A minibinder against a phage protein

The surface that the binder covered on this phage protein was made largely of strands, with a small contribution from loops. It mixed valine and leucine with lysine and arginine, whose long side chains offer both a hydrocarbon stem and a positively charged tip.

Target sequence: MAKVVRVDELKTGDEILIKLRADAAARNKAIVLSVECWRDEITLELTCPAGDYWEDWRGKYRAYDKVVLLKRD

Starting binder, 74 residues: GPATREDAELGVSILFYEAREKGFKTSARLFNEVASVFLSILLSQGIEADTDAYYRVLKEVGKRLERVLKILNQ

At the start, binder helix 1 laid L10, I14 and Y17 against this surface, while its E6 and D7 formed salt bridges with target R27 and K66, respectively. Binder Y55 reached the target from helix 3. Each step edited the incumbent, the best binder so far, and was compared with it. All structures and outcomes here were computed rather than measured, and real binding may differ.

1. For the binder carrying L10E, S13R and Y55M, the predicted association was strongly disfavored relative to the incumbent. No reliable pose emerged. Binder L10 had nestled among target V4, R27, K66 and V67, and Y55 had hydrogen-bonded to the backbone of target V4. Placing a charge in the first site or losing that bond could each have been costly.

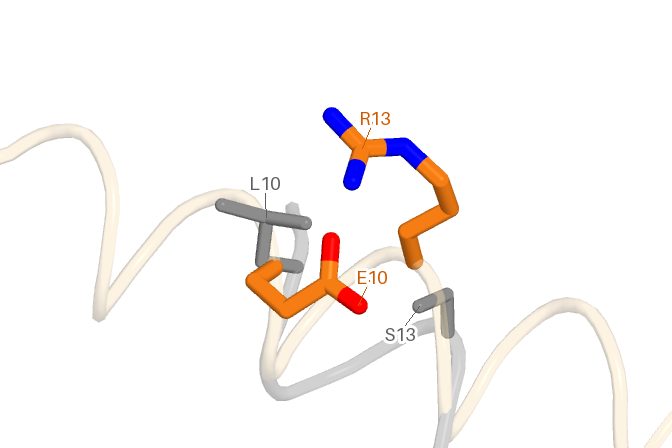
L10E and S13R, with the old binder laid onto the new pose, old side chains gray and new ones orange; target residues, blue elsewhere, are too distant to appear. Throughout, dashed lines are the polar contacts of just the one model drawn; the text follows the consensus of the predictions, so the two can differ.

2. Incorporating L10F, S13R and I14N was predicted to reduce affinity sharply. The binder could not be placed with confidence. Its I14 had rested against target A2, K3 and V68, a contact that polar asparagine would probably serve poorly, although the larger side chains at 10 and 13 may also have interfered.

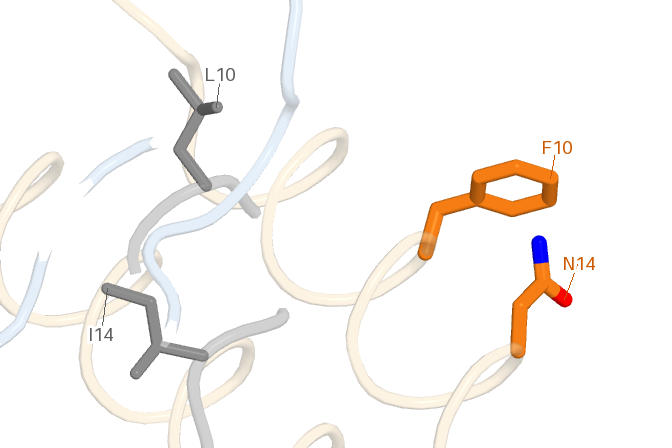
L10F and I14N, with the old binder overlaid on the new pose and no target residue near enough to draw.

3. Together, I14M, Y54M and Y55F appeared highly detrimental to modelled binding. All three replacements were hydrophobic, yet the pose became uncertain. Methionine is more flexible than isoleucine, and phenylalanine lacks the hydroxyl with which binder Y55 could bond to the target backbone, so shape and hydrogen bonding may have mattered beyond hydrophobicity.

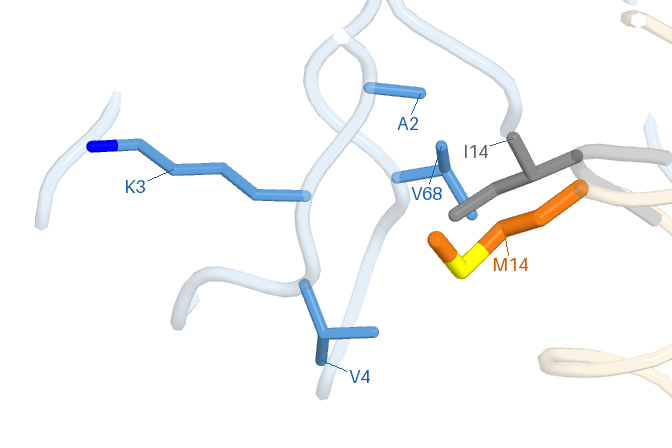
I14M with target A2, K3, V4 and V68.

4. For L10Y, S13A and Y17V, computed binding was much lower. No dependable complex was obtained. The ring of binder Y17 had lain on target L17 and L70, which a short valine might not reach, while tyrosine at 10 may have crowded the space that leucine had filled.

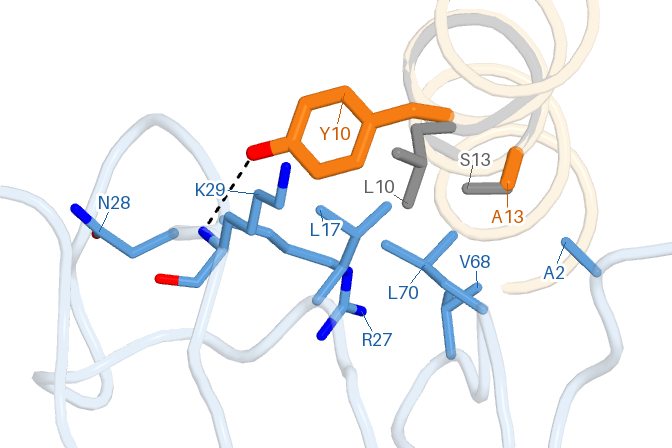
L10Y and S13A, with the old binder overlaid on the new pose, beside target residues including L17, R27 and V68.

5. Following T26V, D50E and I71V, the binder was predicted to bind more strongly, and it became the incumbent. In a binder loop, D50 had only grazed target V4. Glutamate, longer by one methylene, settled against V4 and formed a salt bridge with target K66. That reach was the likeliest source of the gain, since binder positions 26 and 71 made no persistent contact, but the edit was not tested alone.

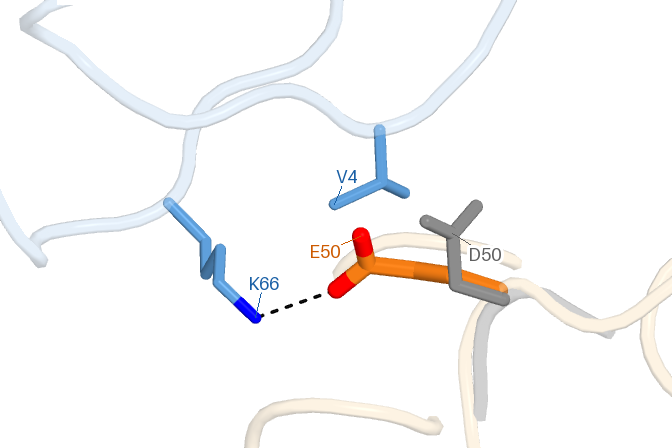
D50E with target V4 and K66.

6. Judged against the incumbent, G1N, E50D and R56E conferred diminished predicted binding. The return to aspartate removed the salt bridge with target K66 and most of the contact with target V4. Binder positions 1 and 56 stayed out of the interface, which pointed to side-chain length at 50 as the probable cause.

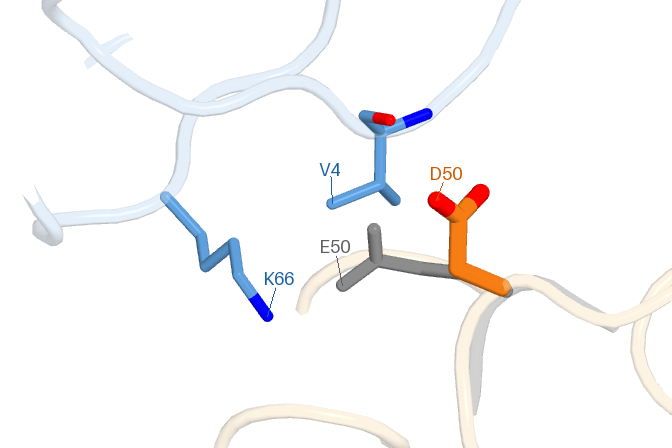
E50D with target V4 and K66.

7. For the binder carrying L10A, Y17F and E50K, the modelled association was heavily disfavored. Its position on the target was unresolved. Alanine would leave much of the leucine's site empty, and lysine at 50 would bring a positive charge toward target K66. The effect of removing the hydroxyl from binder Y17 could not be separated from these.

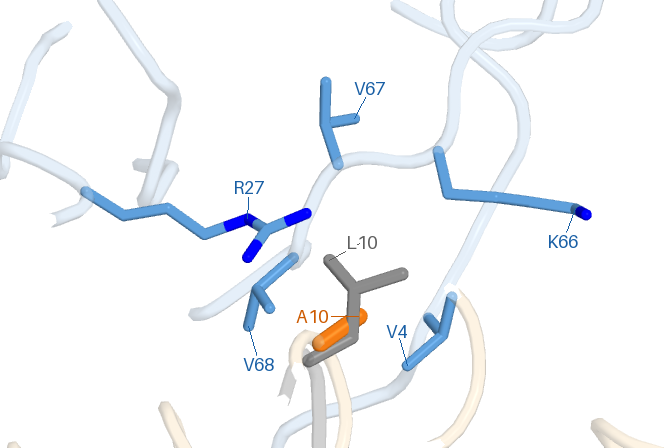
L10A with target V4, R27, K66, V67 and V68.

8. Incorporating N32D, A35V and E50D was expected to reduce affinity. The edits in binder helix 2 made no lasting target contact, while aspartate again lost the bridge to target K66 and merely brushed target V4. The same loss as in step 6, with different companion edits, strengthened the case for glutamate.

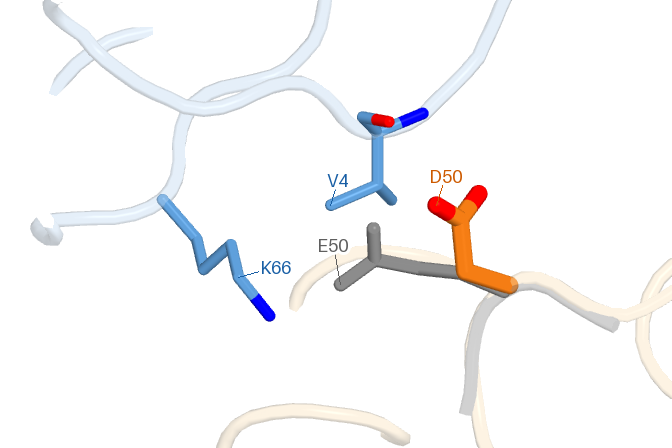
E50D beside target V4 and K66.

9. The combination of S13E, Y54L and Y55Q appeared severely detrimental to predicted binding. It yielded no trustworthy pose. Binder S13 and Y54 had touched the target only lightly, whereas Y55 had leaned on target K3 in addition to its backbone hydrogen bond. Losing that ring was a plausible cause, as was introducing a charge near target L17 and V68.

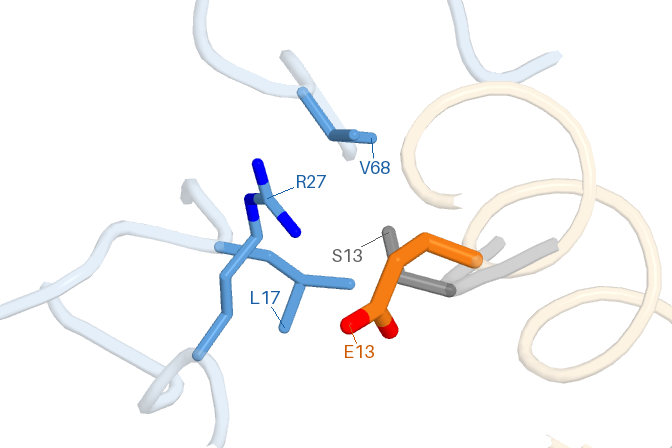
S13E with target L17, R27 and V68.

10. For L10F alone, computed binding was far lower. This single edit was enough to leave the binder without a well-defined pose. Phenylalanine is hydrophobic like leucine, but larger, flat and rigid, so the site formed by target V4, R27, K66 and V67 seemed to select for size and shape. The same edit might have sufficed for the loss in step 2.

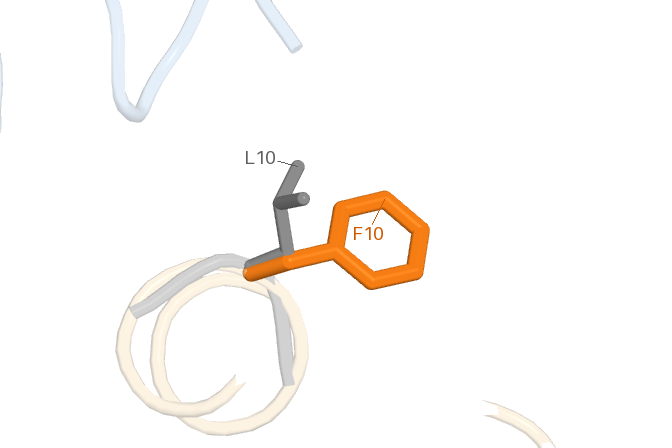
L10F, with the old binder superimposed on the new pose and no target residue within drawing distance.

11. Following E6D, L10K and E50A, the binder was predicted to bind much more weakly. No credible docking remained. Aspartate at 6 might have fallen short of target R27, alanine at 50 could not pair with target K66, and lysine at 10 would have placed a positive charge beside both of those basic residues.

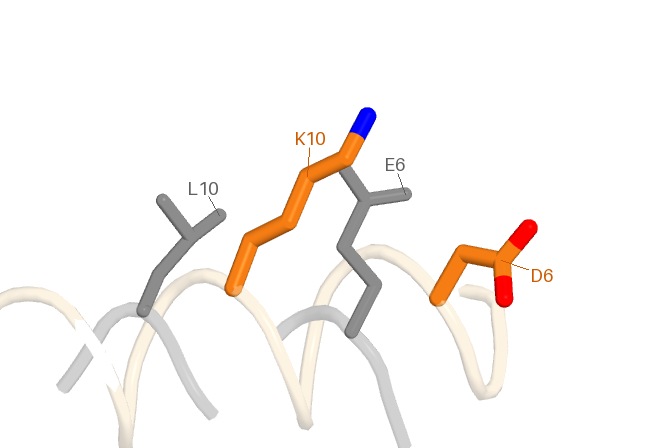
L10K and E6D, with the old binder laid onto the new pose and no target residue close enough to show.

12. Judged against the incumbent, L10V, Y17L and E50W conferred greatly diminished modelled binding. The arrangement was too uncertain to reveal new contacts. Smaller hydrophobic side chains at 10 and 17 may have left gaps beneath helix 1, and tryptophan offered bulk but no negative charge to target K66.

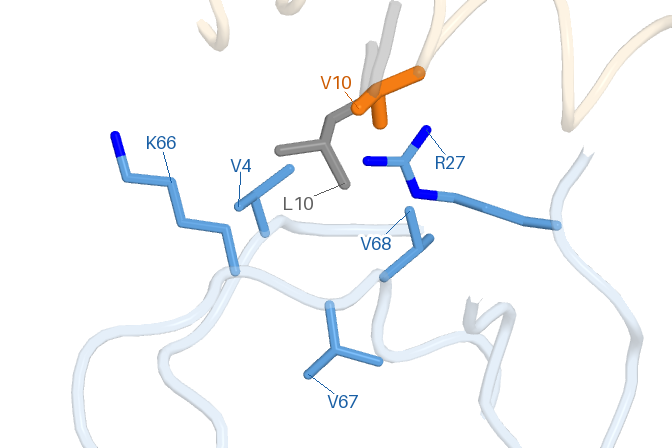
L10V with target V4, R27, K66, V67 and V68.

13. For the binder carrying S13M, Y17I and Y55E, the predicted association was strongly disfavored. No convincing pose was found. The edits removed the ring covering target L17 and L70 along with the ring beside target K3, which probably weakened the hold of two helices at once. The part played by methionine at 13 remained unknown.

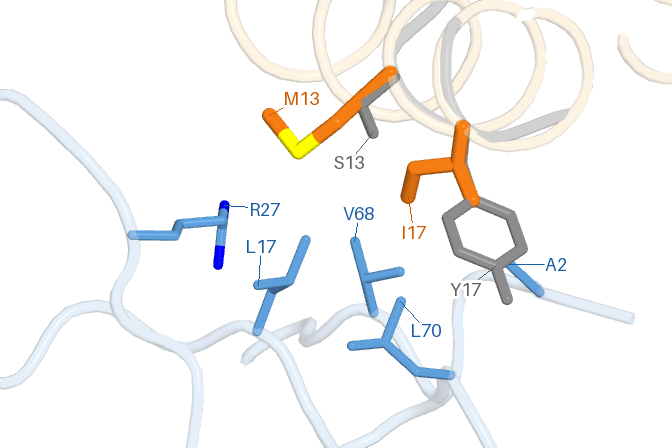
Y17I and S13M, with the old binder overlaid on the new pose, near target A2, L17, R27, V68 and L70.

14. Incorporating L10R, I14A and Y17K was expected to reduce affinity drastically. The binder again lacked a reliable placement. These positions lay on successive turns of helix 1 and formed a hydrophobic stripe. Two positive charges and a small alanine would have erased that stripe and could have been repelled by the target's basic side chains.

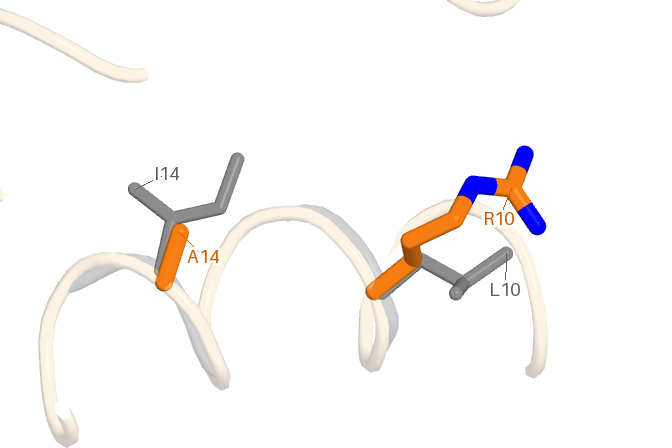
L10R and I14A, with the old binder superimposed on the new pose and the target too distant to draw.

15. Together, T51S, K59E and K63E appeared beneficial to predicted binding, and they were carried forward in a new incumbent. None of these positions held a steady target contact before or after, so contacts did not explain the gain. A more negative helix 3 might have complemented the basic target surface from a distance, but no edit could be singled out.

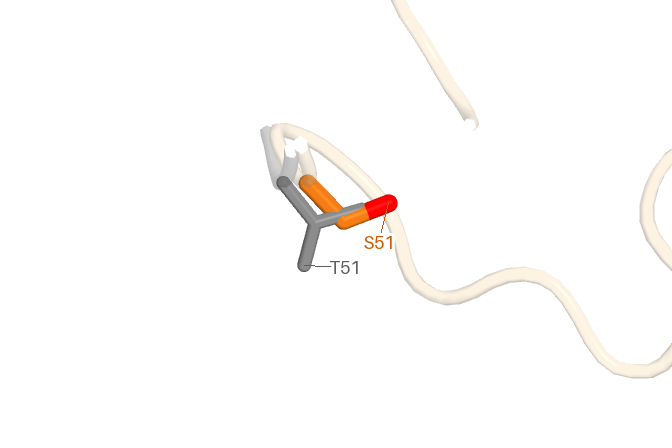
T51S, with no target residue near enough to draw.

16. For Y17S, E50M and Y54R, computed binding was much lower. Here the new contacts could be read. Serine only skimmed target L17 and L70, methionine lay against target V4 and K66 without a salt bridge, and arginine lost the light touch of binder Y54 on target V4. Binder L10 gained contact with target V68, and binder I14 with target K3, but these apparently could not make up for the losses.

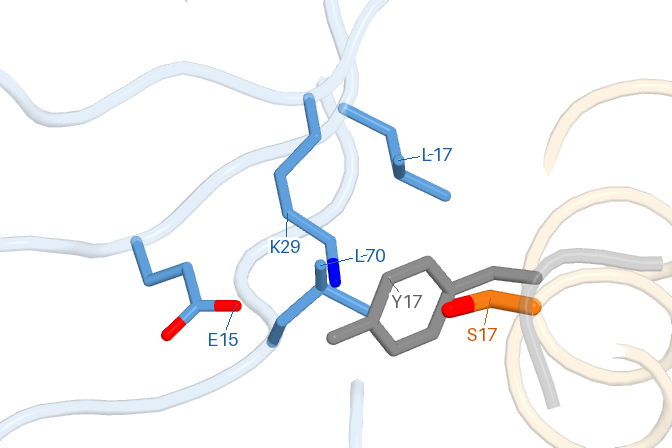
Y17S with target E15, L17, K29 and L70.

17. Following E9D, E50H and Y55Q, the binder was predicted to bind far more weakly. Its pose was indeterminate. Binder E9 had been marginal, just reaching target K19 and R27, so the other edits seemed likelier causes. Histidine could not supply a negative charge to target K66, and glutamine had no ring to set against target K3.

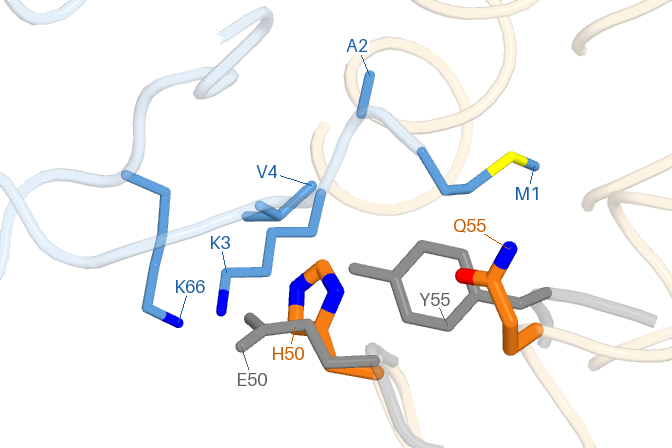
E50H and Y55Q with target M1, A2, K3, V4 and K66.

18. Judged against the incumbent, L72E conferred greatly improved predicted binding, and it was kept. The gain belonged to this edit alone, yet contacts did not account for it, as neither side chain at this helix 3 position engaged the target persistently. The added negative charge may have favored long-range attraction, or glutamate may have better suited the binder's own fold.

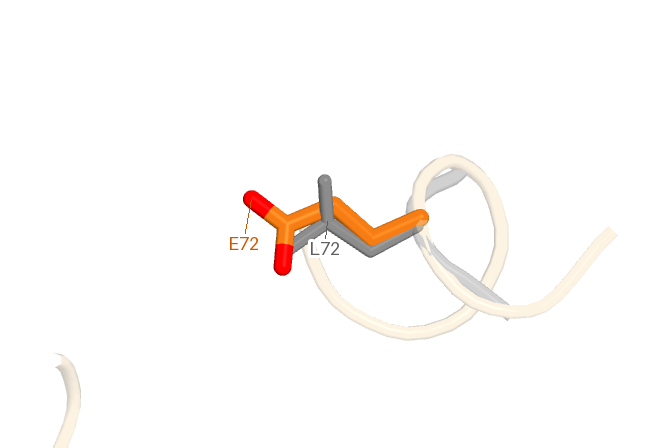
L72E, with no target residue close enough to show.

The best design overall was the product of step 18, which carried T26V, D50E, T51S, K59E, K63E, I71V and L72E. Its predicted binding was far better than that of the starting binder, and its interface was modelled with confidence.

Final binder: GPATREDAELGVSILFYEAREKGFKVSARLFNEVASVFLSILLSQGIEAESDAYYRVLEEVGERLERVLKVENQ

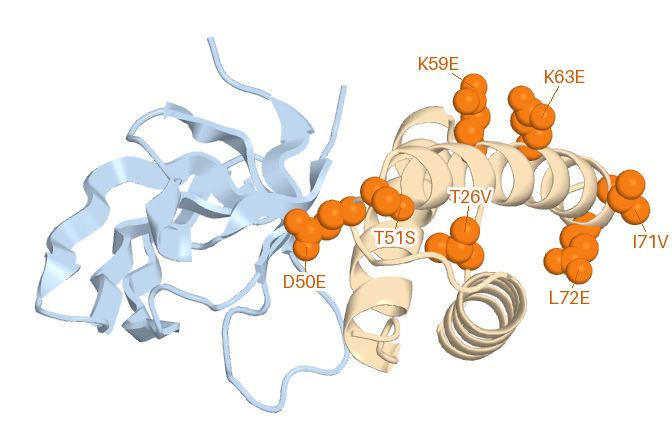
The whole final complex, with the target pale blue, the binder pale orange and the side chains that differ from the start shown as orange spheres.

Against this target, the predictions favored a closely fitted hydrophobic stripe on binder helix 1: L10 among target V4, R27, K66 and V67, I14 on target A2 and V68, and Y17 across target L17, K29 and L70. Binder Y55 added a ring against target K3 and a hydrogen bond to the backbone of target V4. The evidence was most direct at position 10, where phenylalanine alone caused a large predicted loss. Every replacement of binder I14, Y17 or Y55 also accompanied a large loss, though always alongside other edits.

Around that core, the predictions favored acidic side chains. Binder E6 paired with target R27, and glutamate at 50 reached target K66 where aspartate did not. Glutamates on helix 3 outside the interface were also favored, clearly at 72 and as part of a group at 59 and 63, although added acids in steps 6 and 8 did not rescue designs carrying E50D. The changes to avoid, on this computed evidence, were resizing the side chains of the stripe or making them polar, replacing the tyrosines at 17 and 55, and giving up the length or charge of E50.